The target is a TerB family tellurite resistance protein from Rhodocytophaga, or possibly one domain of it.

Target sequence: MPEIENEREAFLAIIYACMSADNHVSDLELKEMTYILSKKKLYTDINILEIYTKVQSTYQFIGYNSFKLIEMSAMHISPHLKLTIYAHAMEIFLADKNFHANERQLASYLKKVLEIDENQAAKIQEVINIKSMG

Starting binder sequence: QTFKITREELEELLREPRRGGPRRPIFYFVKRLIVIKMLNAYDDDDEEKFDELLEELREFLRRNQ

Structure prediction before any mutation:
Amino acid sequence: MPEIENEREAFLAIIYACMSADNHVSDLELKEMTYILSKKKLYTDINILEIYTKVQSTYQFIGYNSFKLIEMSAMHISPHLKLTIYAHAMEIFLADKNFHANERQLASYLKKVLEIDENQAAKIQEVINIKSMG
Amino acid sequence: QTFKITREELEELLREPRRGGPRRPIFYFVKRLIVIKMLNAYDDDDEEKFDELLEELREFLRRNQ
Repeated sequence: MPEIENEREAFLAIIYACMSADNHVSDLELKEMTYILSKKKLYTDINILEIYTKVQSTYQFIGYNSFKLIEMSAMHISPHLKLTIYAHAMEIFLADKNFHANERQLASYLKKVLEIDENQAAKIQEVINIKSMG
Repeated sequence: QTFKITREELEELLREPRRGGPRRPIFYFVKRLIVIKMLNAYDDDDEEKFDELLEELREFLRRNQ
């Protein structure tokens, strides 16, 4: 049975779940996010295909349930990376300025399972909003 | 060093695929992640790492096209 077993898998799994829920991920945002992630130590010396395949298989096995994938993954995220992955998820959801109800529900659940402080969550959303102006 | 693909050819793989953005965002996310790692290996003159990543990209495309 495929499952999420470490932080590298969990980090990608959360991104996967968020992108699957968002029908309007922009190409520009995708380029920026992939460039940033390629520099992270988490992914510099690993086989991304193996991680992706396992995450994809796990998601398929649980019936493409994004809430469950996030729940299975959150327990593997180190405390010092919880705000990091939350910020990436919110950038995905807020990219096109249309934060739909299904995305709001998933974002709220992610905040809950990662135990994100409400003040810090609000600050992250504010910064993303500011960056999107113009 | 002699790389099997030029830097310019790699950059072309990162170009926007079509009008209206990608229909398979997670597929293009993973593809781009591999290609950007290849560009980093190219810029670092790391032929061994580049060749490993090239094989990873070929396998990813084979499984997911």

All the structures and binding outcomes here come from computation, and none has been measured.

What happens when the binder's third helix receives the edit K to S at position 49? The edit is predicted to be tolerated, with little change, and the starting design remains the reference. That design cannot be placed reliably on the target, and the serine finds no lasting partner.

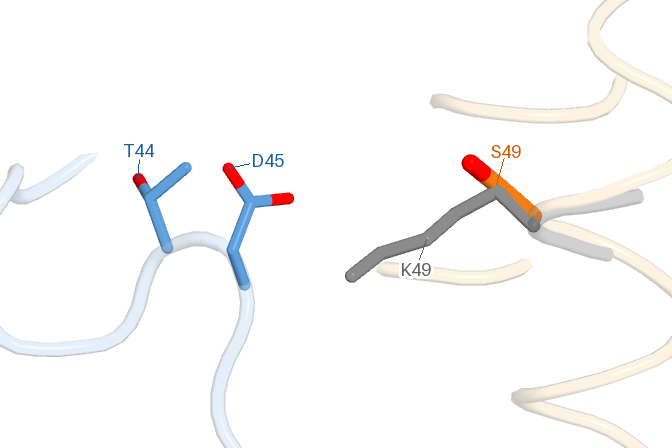
K to S at position 49 near target T44 and D45, with the old side chain gray, the new one orange and target residues blue. Each close-up shows one of several predicted models, with close polar atoms joined by dashes; the text counts only contacts that most of the models share.

How does F to Q at position 60, in the same helix, compare? It underperforms in silico and is dropped. A polar amide replaces an aromatic ring, but neither version settles into a dependable pose, so contacts cannot explain the result.

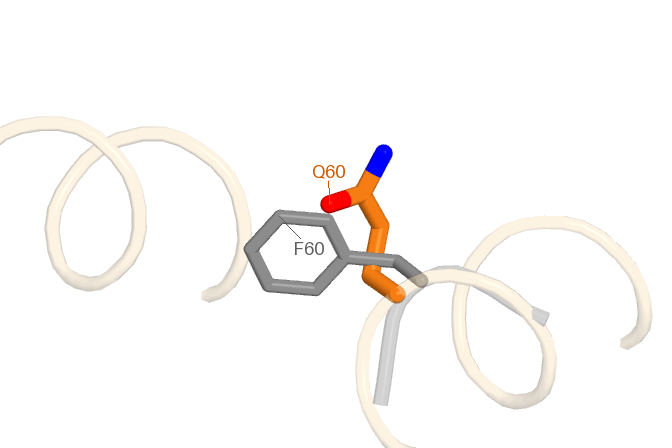
F to Q at position 60, with the old binder overlaid on the new pose and no target residue close enough to draw.

What about E to Q at position 56, also in the third helix? This edit is predicted to strengthen binding and becomes the reference. A defined pose emerges, with Q56 lying against target N47 and L49 and hydrogen bonding to the backbone of target I48. Glutamine keeps glutamate's shape but is neutral and can donate a hydrogen bond, which may suit a stretch near the target's acidic D45.

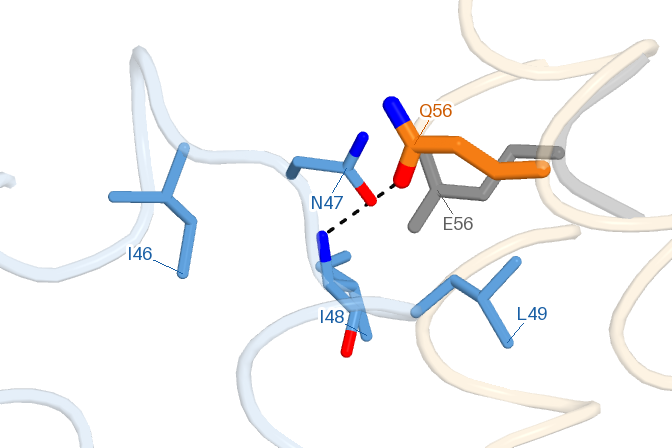
E to Q at position 56, with target I46, N47, I48 and L49.

Does I to V at position 36, in the second helix, matter? The calculation finds little difference, so the reference stays. Valine touches target T34, Y35 and S38 just as isoleucine does, suggesting that the extra carbon is dispensable. Elsewhere, binder R18 gains a hydrogen bond to the backbone of target V25, while binder E16 loses its contacts with target D27 and K31.

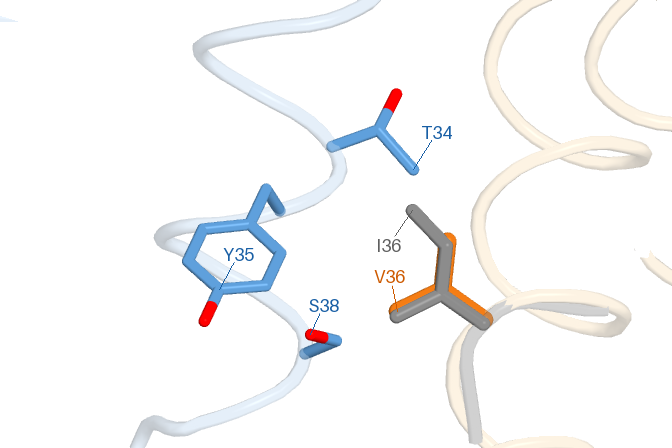
I to V at position 36, with target T34, Y35 and S38.

What follows from L to M at position 33, a turn earlier? It is predicted to be tolerated without a clear gain, and is not kept. Methionine preserves leucine's contacts with target T34, L37 and I48, and trades S38 for Y43. A few contacts elsewhere lapse, but this site appears to accept either hydrophobic side chain.

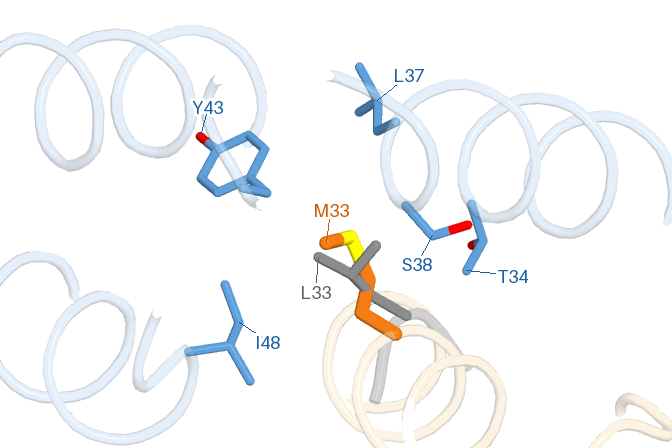
L to M at position 33, with target T34, L37, S38, Y43 and I48.

How does the binder respond to R to F at position 24, in the loop before the second helix? The edit is favored by the calculation and joins Q56 in the reference. Neither side chain touches the target consistently, so the effect is probably indirect. Binder R18 now forms a salt bridge with target D27 and a hydrogen bond to the V25 backbone. Binder E16 loses its salt bridge with target K31, but also leaves the like-charged D27. Having arginine rather than glutamate beside that aspartate may account for the gain.

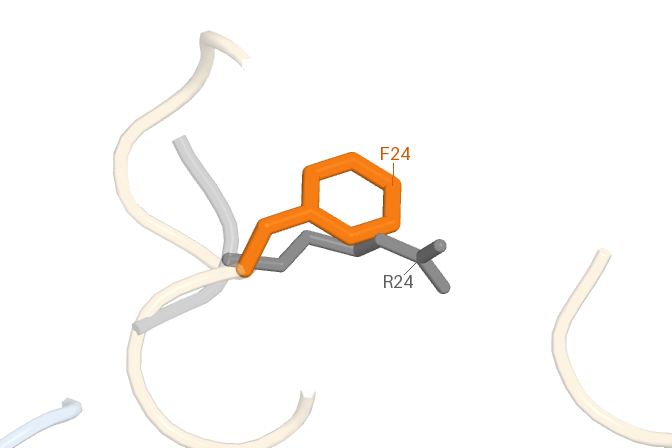
R to F at position 24, with no target residue close enough to draw.

What does R to Y at position 32, in the second helix, do? It is expected to reduce affinity and is set aside. Arginine lies along target K31 and T34 and hydrogen bonds to T34. Tyrosine touches both and adds target L30, but lacks that bond, and binder Y28 loses contact with target L30 and K31. New contacts from binder L14 and F29 apparently do not compensate.

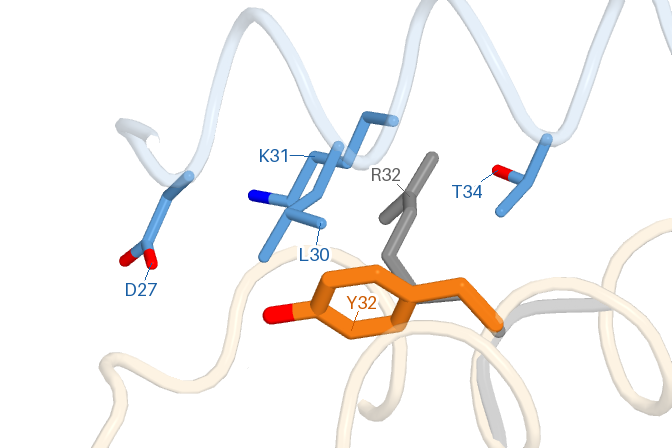
R to Y at position 32, with target D27, L30, K31 and T34.

And I to P at position 26, near the start of that helix? The edit is predicted to be severely damaging, and the reference stands. Isoleucine nestles against target Y16, M19 and Y52, whereas the proline variant has no reliable pose. Proline probably cannot fill the same hydrophobic space, and it also constrains the backbone.

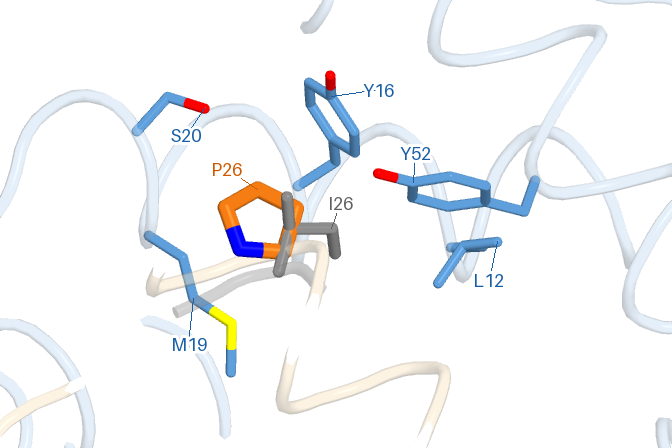
I to P at position 26, with target residues including Y16, M19 and Y52.

How does F to M at position 29, one turn along, fare? The calculation disfavors it, so phenylalanine stays. The ring spans target L12, I15, M19, M33, T34 and L37, while methionine misses L12 and M33. The hydrogen bonds from binder R32 to target T34 and from binder Q56 to the target L49 backbone also disappear. A broad, rigid ring seems to fill this hydrophobic site better than a slender chain.

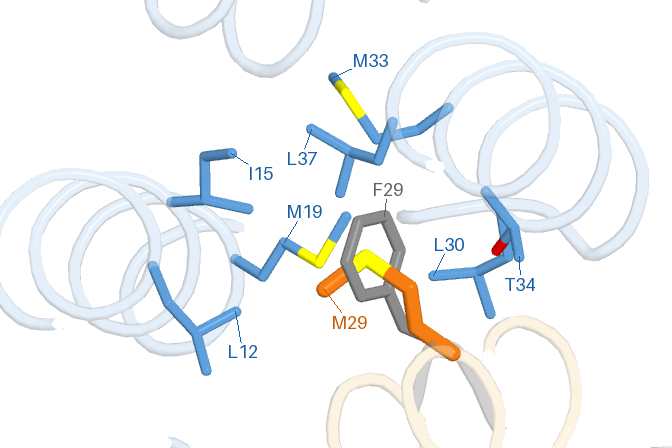
F to M at position 29, with target residues including L12, I15, M19, M33 and L37.

What comes of R to K at position 32? It underperforms in silico by a wide margin and is discarded. Lysine still touches target T34, but loses the hydrogen bond and the contact with target K31. Binder Y28 again comes away from the target, and binder R18 loses some contact with target D27, despite gains elsewhere. Positive charge alone appears insufficient, and arginine's reach and flat, hydrogen-bonding tip may be what both lysine and tyrosine lack.

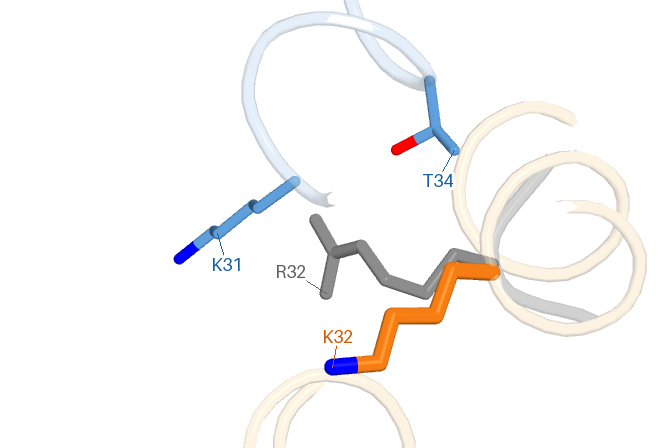
R to K at position 32, with target K31 and T34.

Where does I to V at position 26 lead? It is predicted to weaken binding greatly, so isoleucine remains. Its contacts with target Y16, M19 and Y52 give way to an uncertain pose. Valine is only one carbon smaller and lacks proline's backbone constraint, so the two results together suggest that this site needs isoleucine's full length.

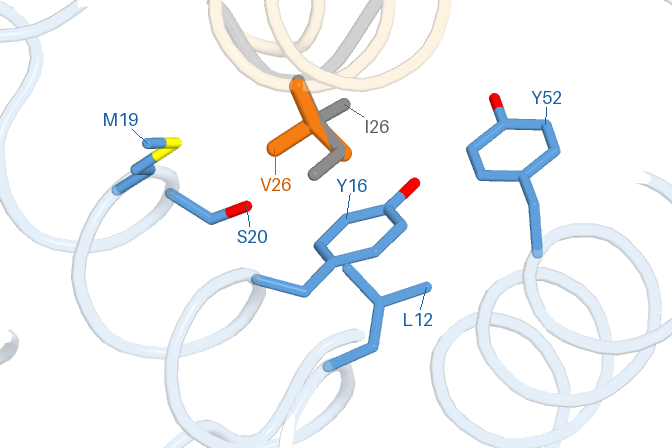
I to V at position 26, with target residues including Y16, M19 and Y52.

What is the effect of F to Y at position 60? This edit is expected to reduce affinity and is not carried forward. Both rings rest on target L49 and Y52, although binder R18 and K37 lose some contact with target D27 and S38, respectively. The local contacts offer no explanation, but both tyrosine and glutamine add polarity here, which may be unwelcome.

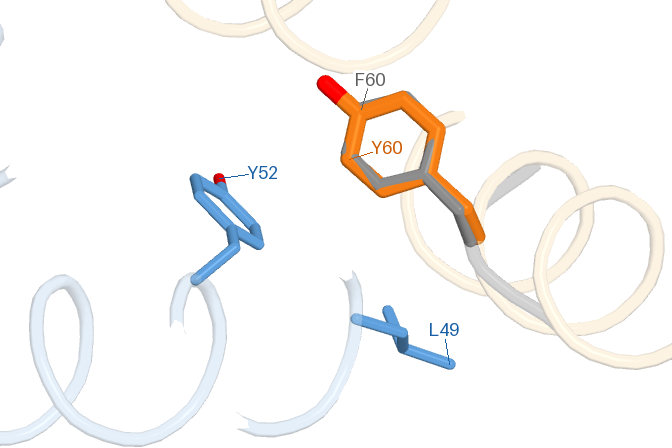
F to Y at position 60, with target L49 and Y52.

How does P to G at position 22, in the loop, turn out? It outperforms the reference in silico and replaces it, alongside F24 and Q56. Neither residue has a persistent target contact, so the interface does not explain the gain. Glycine may let the loop adopt a shape that proline forbids.

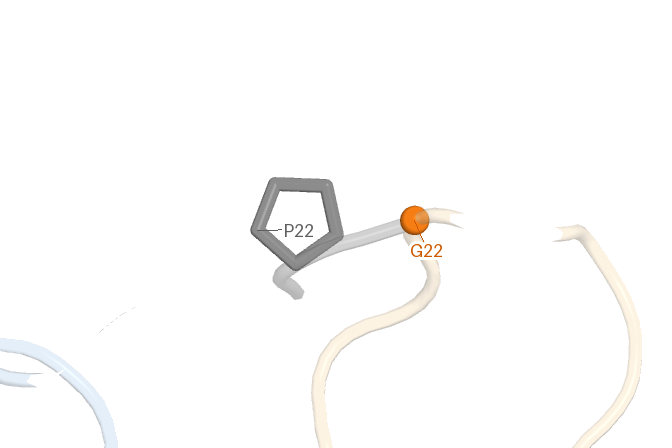
P to G at position 22, with the old binder overlaid on the new pose and no target residue close enough to draw.

What about I to F at position 34, in the second helix? The calculation strongly disfavors it, and the reference is unchanged. Isoleucine touches target I48, but with phenylalanine the binder can no longer be placed with confidence. The ring may be too bulky for the interface or for the binder's own fold.

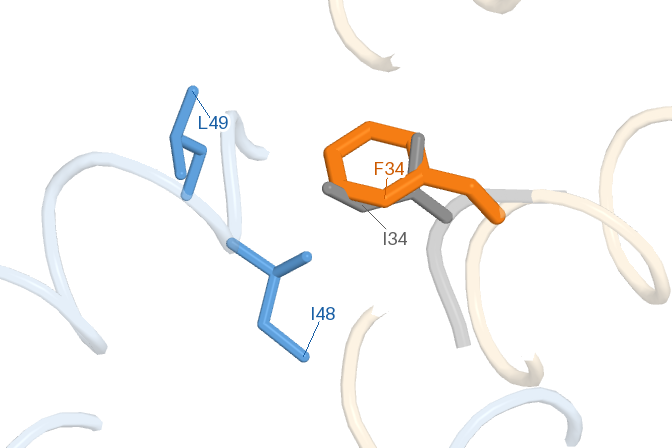
I to F at position 34, with target I48 and L49.

What does R to Y at position 32 do now that G22 is present? It is again predicted to weaken binding and is left out. Tyrosine adds target L30 but gives up the hydrogen bond to T34, and binder Y28 loses its contacts as before. Binder I26 also parts from target Y52. The preference for arginine thus survives the loop edit.

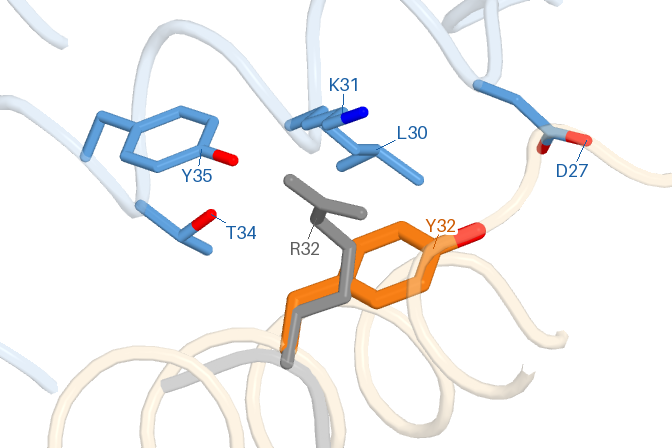
R to Y at position 32, with target residues including L30, K31 and T34.

How does F to L at position 27, in the second helix, compare? It is predicted to be advantageous and becomes the reference. Both side chains touch target Y52, so no new partner explains the gain. The smaller leucine may simply fit more comfortably against that ring.

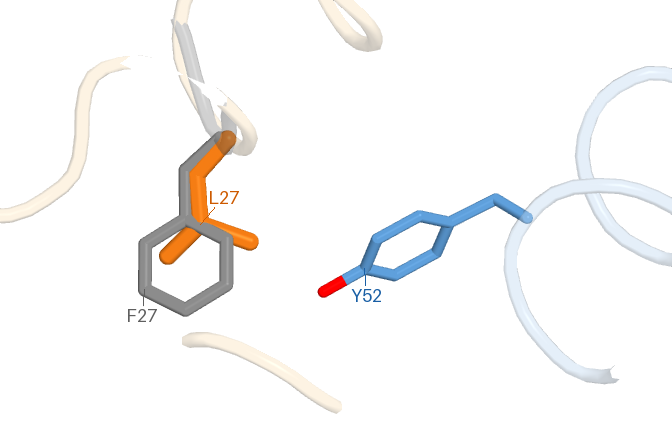
F to L at position 27, with target Y52.

This design is the best overall, carrying G22, F24, L27 and Q56. It far outperforms the start in silico, and its modelled interface is well defined.

Final binder sequence: QTFKITREELEELLREPRRGGGRFPILYFVKRLIVIKMLNAYDDDDEEKFDELLEQLREFLRRNQ

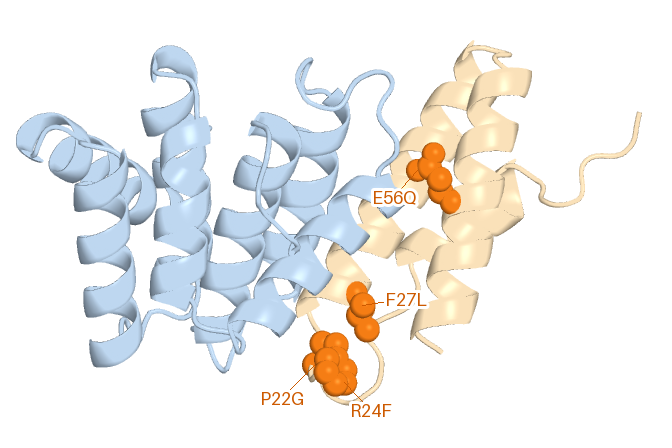
The whole final complex, with the target pale blue, the binder pale orange and side chains that differ from the start as orange spheres.

For this target, the predictions favor a helix that presents hydrophobic side chains of closely matched size. Binder position 26 calls for isoleucine against target Y16, M19 and Y52, and position 29 for phenylalanine across target L12, I15, M19, M33 and L37. Leucine suits position 27 beside target Y52, and isoleucine suits position 34 beside target I48. Positions 33 and 36 tolerate similar hydrophobic replacements. On the third helix, phenylalanine is preferred at position 60, against target L49 and Y52.

Around this core, the calculations favor arginine at position 32 to bond with target T34, and glutamine at position 56 to bond with the target I48 backbone. In the loop, G22 and F24 appear to help indirectly, while R18 pairs with target D27. The final model also has binder K37 bonding to the backbone of target S38 and Y43, binder K49 pairing with target D45, and binder R63 bonding to target T53, though no trial establishes their value.

The predictions advise against shortening I26, giving up the ring of F29, swapping R32 for lysine or tyrosine, enlarging I34 to phenylalanine, adding polarity at position 60, or returning to glutamate at position 56.